The target was a DUF3224 domain-containing protein from Pseudomonadota: MQITGTFNVDLTPADSDQNFGDHAQFGRMTLSKTFHGDLNGTSAGEMLSCRLPDAGSAGYVALEQFTGTVNGQSGSFVMQHYGVMSAQGQHLTLEILPGSGTDKLTGISGSVQIDIKDGTHHYTLDYELG

The starting binder was an antibody Fv: VH: QITLKESGPTLVKPTQTLTLTCTVSGFRLFTLGLHWIRQPPGKALEWLGVIIMFDLTQYNAAFMSRLTITKDNSKNQVVLTMNNMDPVDTATYYCARYDDRNGALDYWGQGTLVTVSS VL: DIQMTQSPSSLSASVGDRVTITCKASQDISKKLAWYQQKPGKAPKLLIYDASNIATGVPDRFSGSGYGTDFTFTISSLQPEDIATYFCQQSDNFYATFGQGTKLEIK

A model of the two together, with the target as the first chain:
């Protein structure tokens, strides 16, 4: 099943406990999203990041829980993020954490792609219920 | 040498869409946050929004429905788009760099005055 | 929503005077406060970050202090080139909320 829509995201910085000086700059954020379209609901989660200012690159990992409806079916699931960016571009992977689905979403698995068009965040979720 | 420069139209009619471009040099755009701030004539600074790494954005709630910030790392540019302009949106628009090593907005563009009138 | 309240809104002082401007946050922002100078017709310039750290190239007559909700900006000996509007800004989140400004004049 492939479904689409948009989302808004809200970020709140948090202090990092890690300080390795100026070369590798660690960061923490909490995030929340509001989803529109075939995903209808909200999510909340945590993000850890590292920036390398001199190299011009950065990486992050995140975990977030979605709560709402997927194509009209209610429940929750967890997504995990992996992102890397450099001068050559960025690569972003979002996958559903297997076993995280609840209620009508029990057994959900899949992946998410994000595309930004005219400043709007668009998602494409490829999922299965199994 | 670190520079930021705002460019775009200086006169916009009510209801039109404003597009401003901030062109940066002297640093790598995608490792730092870039903010848009405006200042109506004779008034306080008003934060509009920020774009940071991975094109993550935050917007002032008062403008969120009509404000979009995008980034093109290959051109070292950040673009502000603001729909449905009104005469109250007349202001000088600035882009500014956030560098968490300095903890603040350490470099600002010169600003560009945008007048919204019929 | 973090609100920043500056006082006074304007002040007039003589060259050599000690000048003090205060900024109050509506909630605890720890040390996450910056001060900017804006001369007429110019962009703001960062003076102080993290409440008390003087930015590169800023004269040492400028200083800042505070923690939590109450912050103070001081010019130890006012100079003619210090005519400007001064703004505080909280940096506890990405909403770069500014105070309303303090217009400083030389009498």
């Amino acid at each position: 099943m492939q479904i689409t829509g948009t989302f808004n995201v809200d970020l709140t910085p948090a202090d990092s406990d890690q300080n390795f000086g100026d070369h590798a700059q660690f960061g923490r954020m909490t995030l929340s999203k509001t989803f529109h379209g075939d995903l209808n609901g909200t999510s909340a989660g945590e993000m850890l990041s590292c920036r390398l200012p001199d190299a011009g690159s950065a990486g992050y990992v995140a975990l977030e829980q979605f709560t709402g409806t997927v194509n009209g079916q209610s429940g929750s699931f967890v997504m995990q993020h992996y992102g890397v960016m450099s001068a050559q571009g960025q690569h972003l992977t979002l996958e559903i954490l297997p076993g995280s689905g609840t209620d009508k979403l029990t057994g959900i698995s899949g992946s998410v792609q994000i595309d930004i068009k005219d400043g709007t965040h668009h998602y494409t979720l490829d999922y299965e219920l199994g | 040498q670190i520079t930021l420069k705002e460019s775009g139209p200086t006169l916009v009619k009510p209801t039109q869409t404003l597009t401003l471009t901030c062109t940066v040099s002297g640093f790598r755009l995608f490792t730092l946050g870039l903010h848009w701030i405006r200042q109506p004539p004779g008034k306080a600074l008003e934060w509009l929004g920020v774009i940071i790494m991975f094109d993550l954005t935050q917007y002032n709630a008062a403008f969120m429905s009509r404000l979009t910030i995008t980034k093109d790392n290959s051109k070292n540019q950040v673009v502000l788009t603001m729909n449905n302009m009104d005469p109250v949106d007349t202001a000088t628009y600035y882009c500014a760099r956030y560098d968490d090593r300095n903890g603040a907005l350490d470099y600002w563009g010169q600003g560009t005055l945008v007048t919204v009138s019929s | 929503d973090i609100q920043m309240t500056q006082s006074p809104s304007s002040l007039s002082a003589s060259v050599g005077d000690r000048v003090t401007i205060t900024c109050k946050a509506s909630q605890d922002i720890s040390k996450k406060l910056a001060w900017y100078q804006q001369k007429p017709g110019k962009a703001p310039k960062l003076l102080i970050y993290d409440a008390s750290n003087i930015a590169t190239g800023v004269p040492d007559r400028f200083s800042g202090s505070g923690y939590g909700t109450d912050f103070t900006f001081t010019i130890s000996s006012l100079q003619p080139e210090d005519i400007a509007t001064y703004f505080c800004q909280q940096s506890d989140n990405f909403y770069a909320t500014f105070g309303q400004g303090t217009k400083l004049e030389i009498k």

Binder residues are marked HC or LC, for heavy or light chain, and numbered sequentially along each chain. Unmarked residues belong to the target.

The site spanned several strands and their adjoining loops. It offered hydrophobic surface at Leu11, Pro13, Met29 and Met85, with charges at Asp10, Asp15, Asp22 and Arg51. All the structures and binding effects were computed, not measured, and may be mistaken.

## Variant 1: HC 32 and 101

Following HC leucine 32 to isoleucine and HC arginine 101 to aspartate, the complex was predicted to be less stable. HC Leu32 had only grazed Arg51, while HC Arg101 had rested against Asp22 and Gln25. An acid beside Asp22 may have been repelled, but the variant gave no reliable structure to check. The starting design remained the running best.

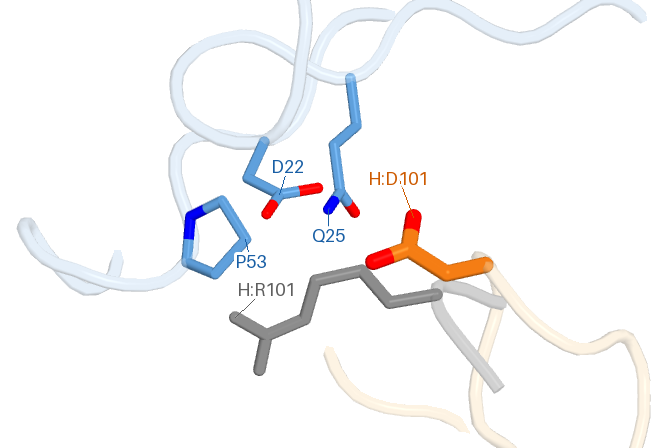
HC arginine 101 (gray) to aspartate (orange), overlaid on the earlier pose, with target Asp22, Gln25 and Pro53 in blue. Throughout, dashed lines are the polar contacts of just the one model drawn; the text follows the consensus of the predictions, so the two can differ.

## Variant 2: HC 58

HC glutamine 58 to tryptophan gave a weaker predicted binder. The glutamine had hydrogen-bonded to Asp10 and the backbone of Leu11. The new complex could not be placed with confidence, so we can only suspect that a bulky ring fitted poorly where a slim amide had been.

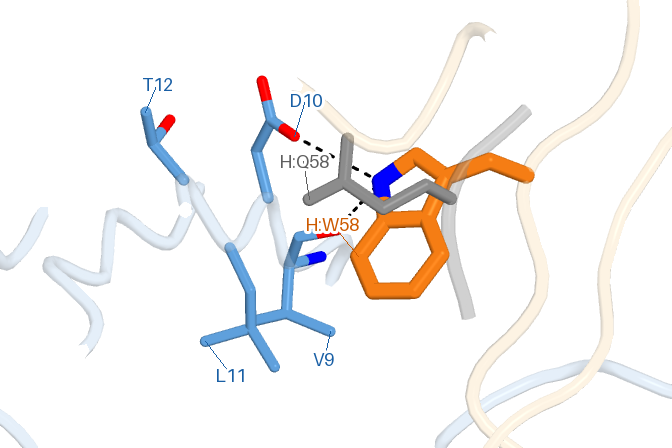
HC glutamine 58 to tryptophan, beside target Val9 through Thr12.

## Variant 3: HC 55

There was reason to expect that HC aspartate 55 to asparagine made binding stronger. Both side chains lay against Ile116, and a neutral amide plausibly cost less to bury there than a charge. Nearby, HC Thr57 and HC Tyr59 gained hydrogen bonds to His121 and Gly119, respectively, although HC Thr31 lost one to Arg51. This became the running best.

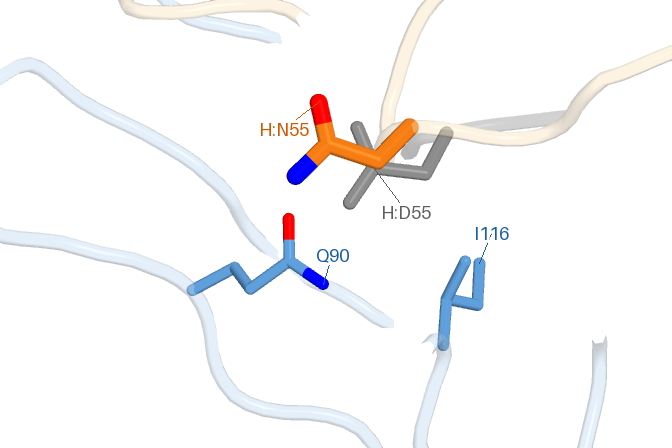
HC aspartate 55 to asparagine, with target Gln90 and Ile116.

## Variant 4: HC 58

After HC glutamine 58 to serine, the modelled complex was less stable. Glutamine had touched Asp10 and bonded to the Leu11 backbone, whereas serine scarcely reached that strand. Polarity without length was apparently not enough, and glutamine stayed.

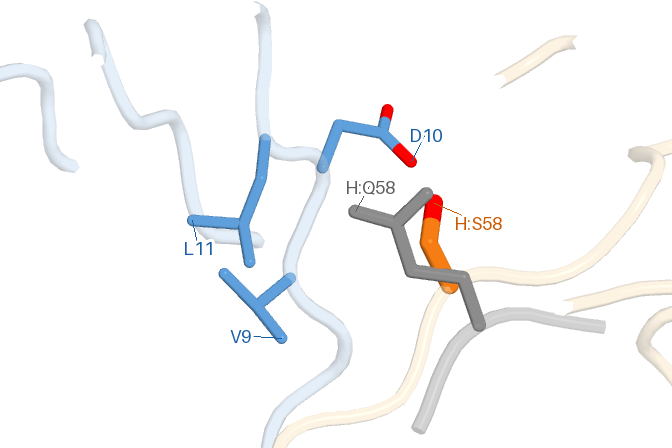
HC glutamine 58 to serine, near target Val9, Asp10 and Leu11.

## Variant 5: HC 30 and 57

Together, HC phenylalanine 30 to methionine and HC threonine 57 to isoleucine produced a stronger predicted binder. Methionine held on to Met85 and Ser86 but gave up Gly56 and Ala87. Isoleucine, lacking a hydroxyl, traded a hydrogen bond to Gly119 for packing and kept the backbone bond to His121. Hydrogen bonds also returned from HC Thr31 to Arg51 and from HC Gln58 to Asp10. Both edits were carried forward, though neither could be credited alone.

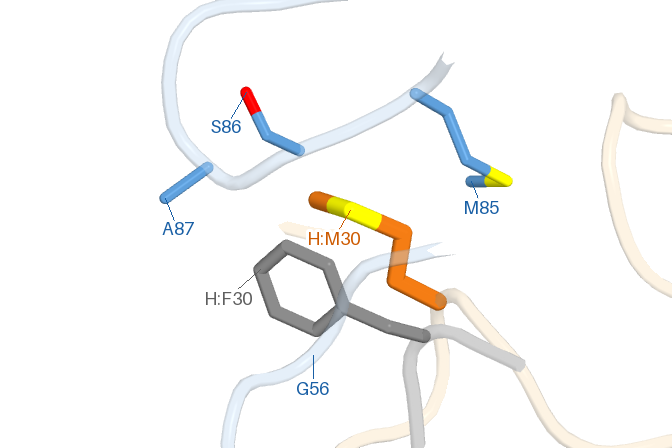
HC phenylalanine 30 to methionine, with target Gly56, Met85, Ser86 and Ala87.

## Variant 6: HC 30 and 52

HC methionine 30 to tryptophan, with HC isoleucine 52 to histidine, was expected to strengthen binding. Tryptophan recovered Gly56 and Ala87 and added a hydrogen bond to the Gly56 backbone. Histidine sat against Leu11, as isoleucine had. A broad ring that can donate a hydrogen bond is a tempting explanation, but the edits were not separated. Both entered the running best.

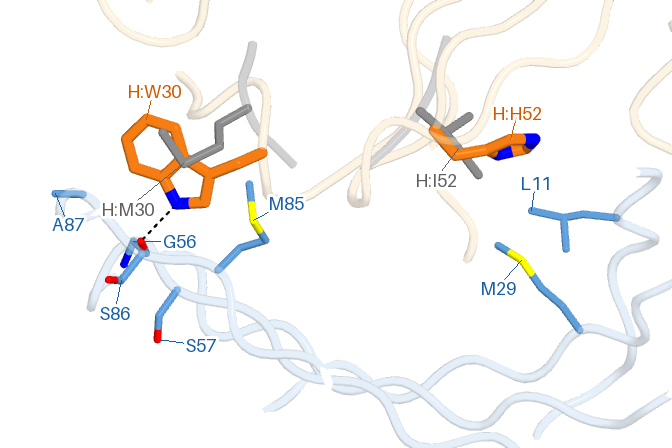
HC methionine 30 to tryptophan and HC isoleucine 52 to histidine, with target residues including Leu11, Gly56 and Met85.

## Variant 7: HC 55 and LC 32

With HC asparagine 55 to leucine and LC lysine 32 to asparagine, the computed complex was far less stable. HC Asn55 had by now been hydrogen-bonding to Gln90, while leucine instead met Ile116 and made a backbone bond to His121. The LC edit removed a salt bridge to Asp15 and left no lasting contact. The two polar losses probably outweighed the gains, and the pair was dropped.

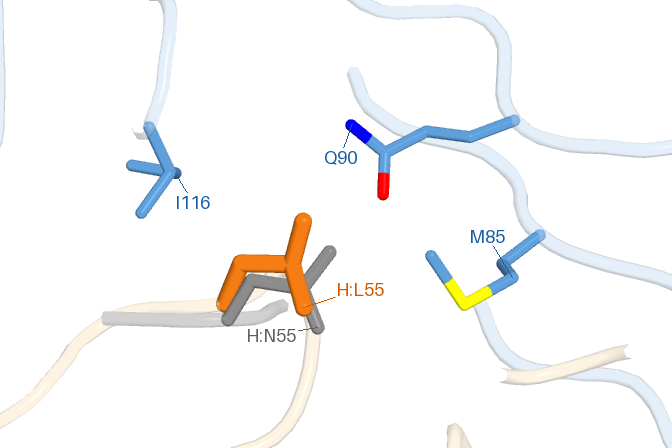
HC asparagine 55 to leucine, among target Met85, Gln90 and Ile116.

## Variant 8: HC 28 and LC 94

HC arginine 28 to leucine plus LC phenylalanine 94 to valine gave a binder predicted to be about as effective as the running best. Leucine preserved the contact with Gly56. Phenylalanine had covered Leu11, Thr12, Pro13 and Met29, but valine reached only Pro13. The contacts did not explain why that loss was tolerated. Neither edit was kept.

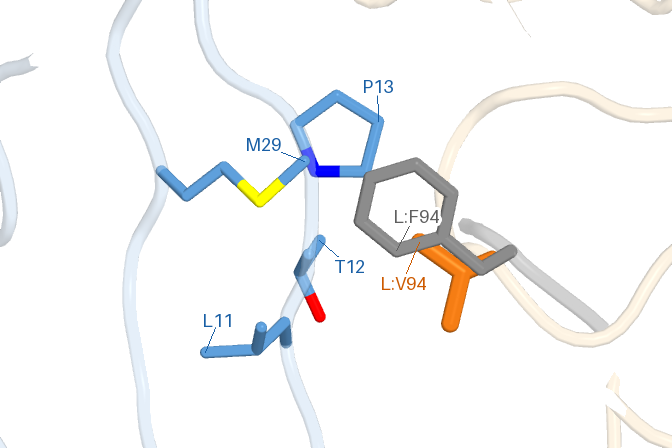
LC phenylalanine 94 to valine, with target Leu11, Thr12, Pro13 and Met29.

## Variant 9: HC 56 and 58

There was reason to expect that HC leucine 56 to valine and HC glutamine 58 to lysine made binding much weaker. Leucine had spanned Phe7, Val9 and Leu11, and valine retained only Leu11. Lysine kept the Leu11 backbone bond and formed a salt bridge with Asp10, yet the binder shifted, and HC His52 and HC Ile57 lost their contacts. New charge pairs apparently could not repay the disturbed fit, and the running best stood.

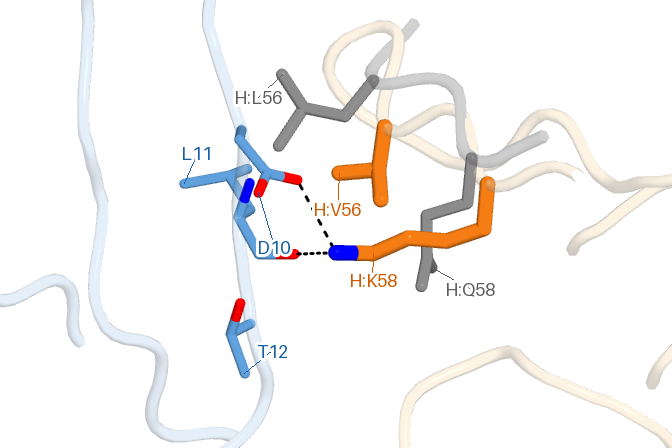
HC leucine 56 to valine and HC glutamine 58 to lysine, near target Asp10, Leu11 and Thr12, with the old binder overlaid on the new pose.

## Variant 10: HC 103 and LC 92

Following HC glycine 103 to arginine and LC aspartate 92 to histidine, the complex was predicted to be more stable. Glycine had made no consistent contact. Arginine lay along Pro13, hydrogen-bonded to the Ala14 backbone and formed a salt bridge with Asp15. LC 92 merely brushed Thr12 and Pro13 before and after. The contacts suggested a role for arginine, though removing an acid near this acidic loop could also have helped. Both edits were kept.

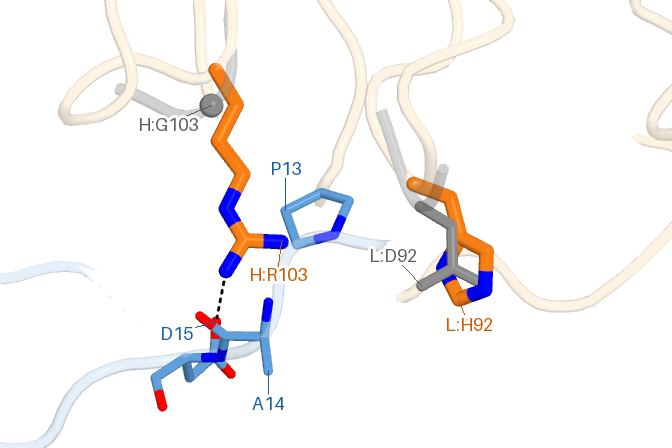
HC glycine 103 to arginine and LC aspartate 92 to histidine, with target Pro13, Ala14 and Asp15.

## Variant 11: HC 28 and 103

HC arginine 28 to leucine and HC arginine 103 to tyrosine yielded a binder of roughly equal predicted strength. Leucine stayed on Gly56 but lost a hydrogen bond to the Pro53 backbone. Tyrosine still covered Pro13 and replaced the Asp15 salt bridge with a hydrogen bond, suggesting that positive charge was not essential there. The running best was unchanged.

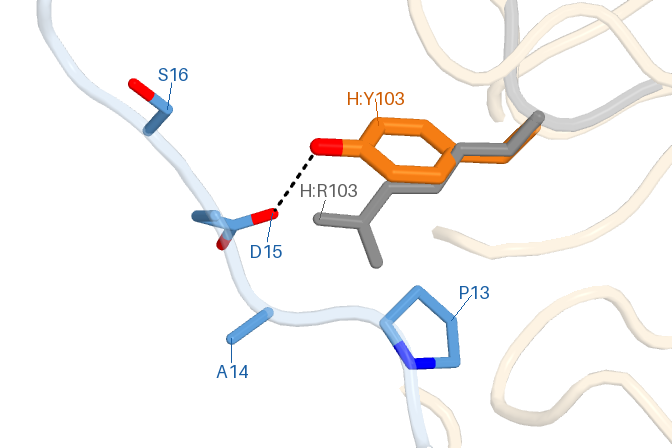
HC arginine 103 to tyrosine, beside target Pro13 through Ser16.

## Variant 12: HC 30 and LC 94

HC tryptophan 30 to leucine, paired with LC phenylalanine 94 to valine, was expected to weaken binding. Leucine lost Ala87 and the Gly56 hydrogen bond, while valine lost Thr12 and Met29. Since valine had been tolerated in variant 8, suspicion fell on losing tryptophan, although the backgrounds differed. Both rings stayed in the running best.

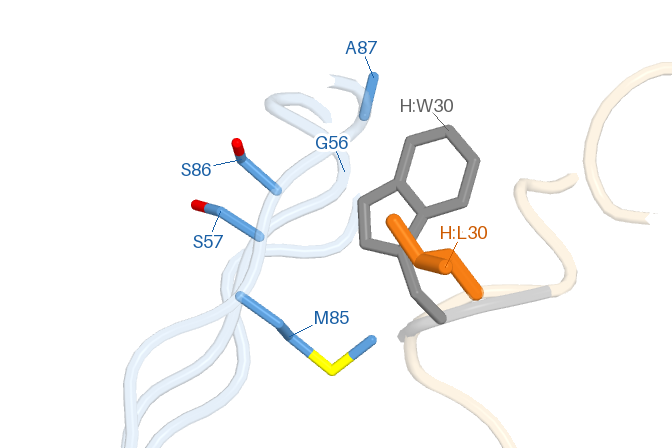
HC tryptophan 30 to leucine, with target Gly56, Ser57 and Met85 through Ala87.

## Variant 13: HC 31 and 56

After HC threonine 31 to arginine and HC leucine 56 to alanine, the modelled complex was less stable. Arginine kept threonine's contacts with Arg51 and Gly56 and added Pro53, but neighbouring HC Trp30 lost its hydrogen bond. Alanine largely vacated the Phe7, Val9 and Leu11 patch. As in variant 9, shortening HC 56 was a likely but unproven cause. Neither edit went forward.

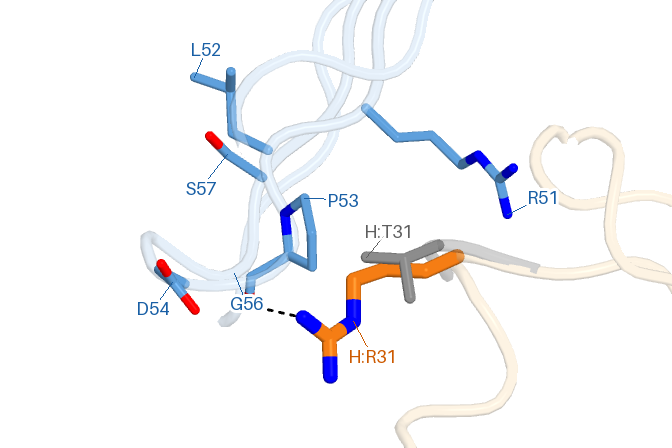
HC threonine 31 to arginine, with target residues including Arg51, Pro53 and Gly56.

## Variant 14: HC 32 and 101

HC leucine 32 to isoleucine with HC arginine 101 to tyrosine made a binder computed to be about equally effective. Isoleucine loosened the contact with Arg51. Tyrosine exchanged the Asp22 salt bridge and Gln25 contact for packing and a hydrogen bond at Asn19. Neither was adopted, but this tolerance suggested that aspartate had been the trouble in variant 1.

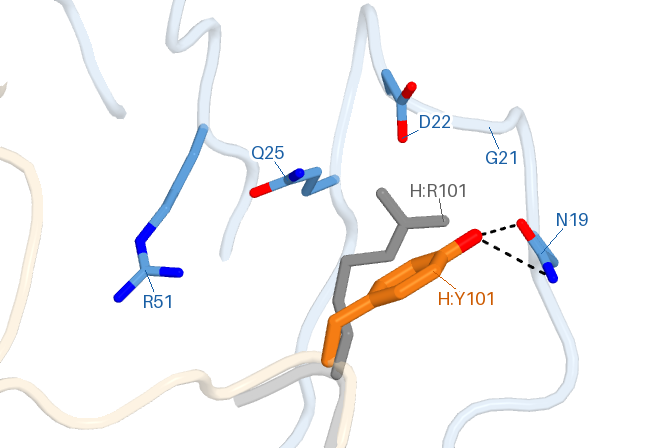
HC arginine 101 to tyrosine, with target residues including Asn19, Asp22 and Gln25.

## Variant 15: LC 94

There was reason to expect that LC phenylalanine 94 to glutamine made binding weaker. Glutamine found no stable hold on the patch around Leu11, Pro13 and Met29 that the ring had covered, and HC Asn55 lost its bond to Gln90. Valine had retained part of that patch, so the position seemed to need a hydrophobic side chain. Phenylalanine stayed.

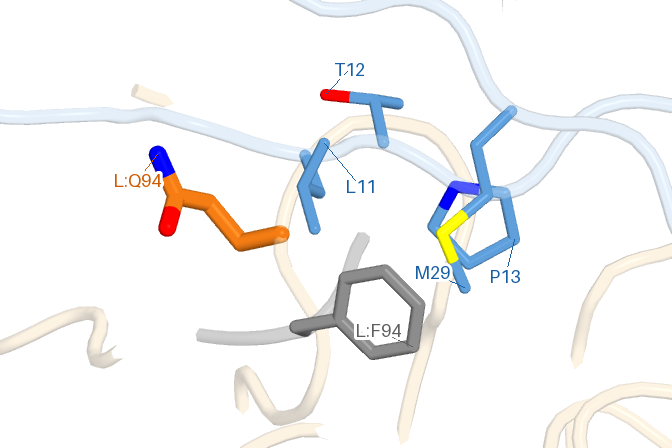
LC phenylalanine 94 to glutamine, with target Leu11, Thr12, Pro13 and Met29.

## What this target wants

The best design overall was variant 10, predicted to bind far better than the start: VH: QITLKESGPTLVKPTQTLTLTCTVSGFRLWTLGLHWIRQPPGKALEWLGVIHMFNLIQYNAAFMSRLTITKDNSKNQVVLTMNNMDPVDTATYYCARYDDRNRALDYWGQGTLVTVSS VL: DIQMTQSPSSLSASVGDRVTITCKASQDISKKLAWYQQKPGKAPKLLIYDASNIATGVPDRFSGSGYGTDFTFTISSLQPEDIATYFCQQSHNFYATFGQGTKLEIK

It carried HC Trp30, HC His52, HC Asn55, HC Ile57, HC Arg103 and LC His92.

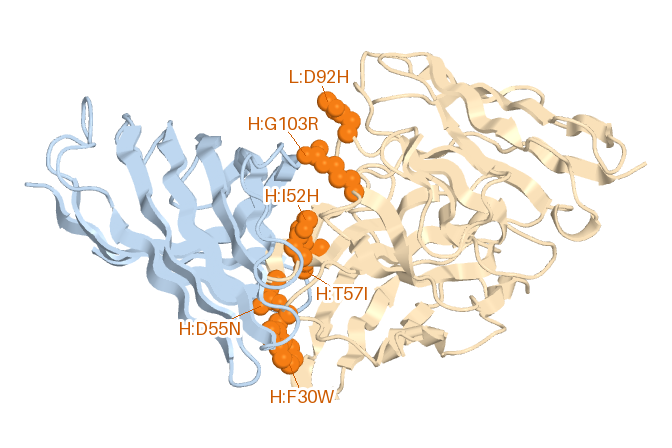
The final complex, with the target pale blue, the binder pale orange and the side chains changed from the start as orange spheres.

The predictions favored hydrophobic cover around Leu11, supplied by HC Leu56, LC Phe94 and the unedited HC Phe54. Alongside it, they favored neutral amides, with HC Gln58 reaching Asp10 and the Leu11 backbone, and HC Asn55 reaching Gln90. Paired edits supported a broad hydrogen-bonding ring at HC 30, isoleucine at HC 57, and a long side chain at HC 103 that engages both Pro13 and Asp15. Complementary charges completed the modelled interface, with LC Lys32 at Asp15, HC Asp100 at Arg51 and HC Arg101 at Asp22, though tyrosine could replace that arginine.

Single edits argued against an acid at HC 55, tryptophan or serine at HC 58, and polar glutamine at LC 94. Less certainly, because the edits came in pairs, the predictions also disfavored shortening HC 56, shrinking HC Trp30, placing an acid at HC 101, and giving up the polar contacts of HC Asn55 and LC Lys32 together.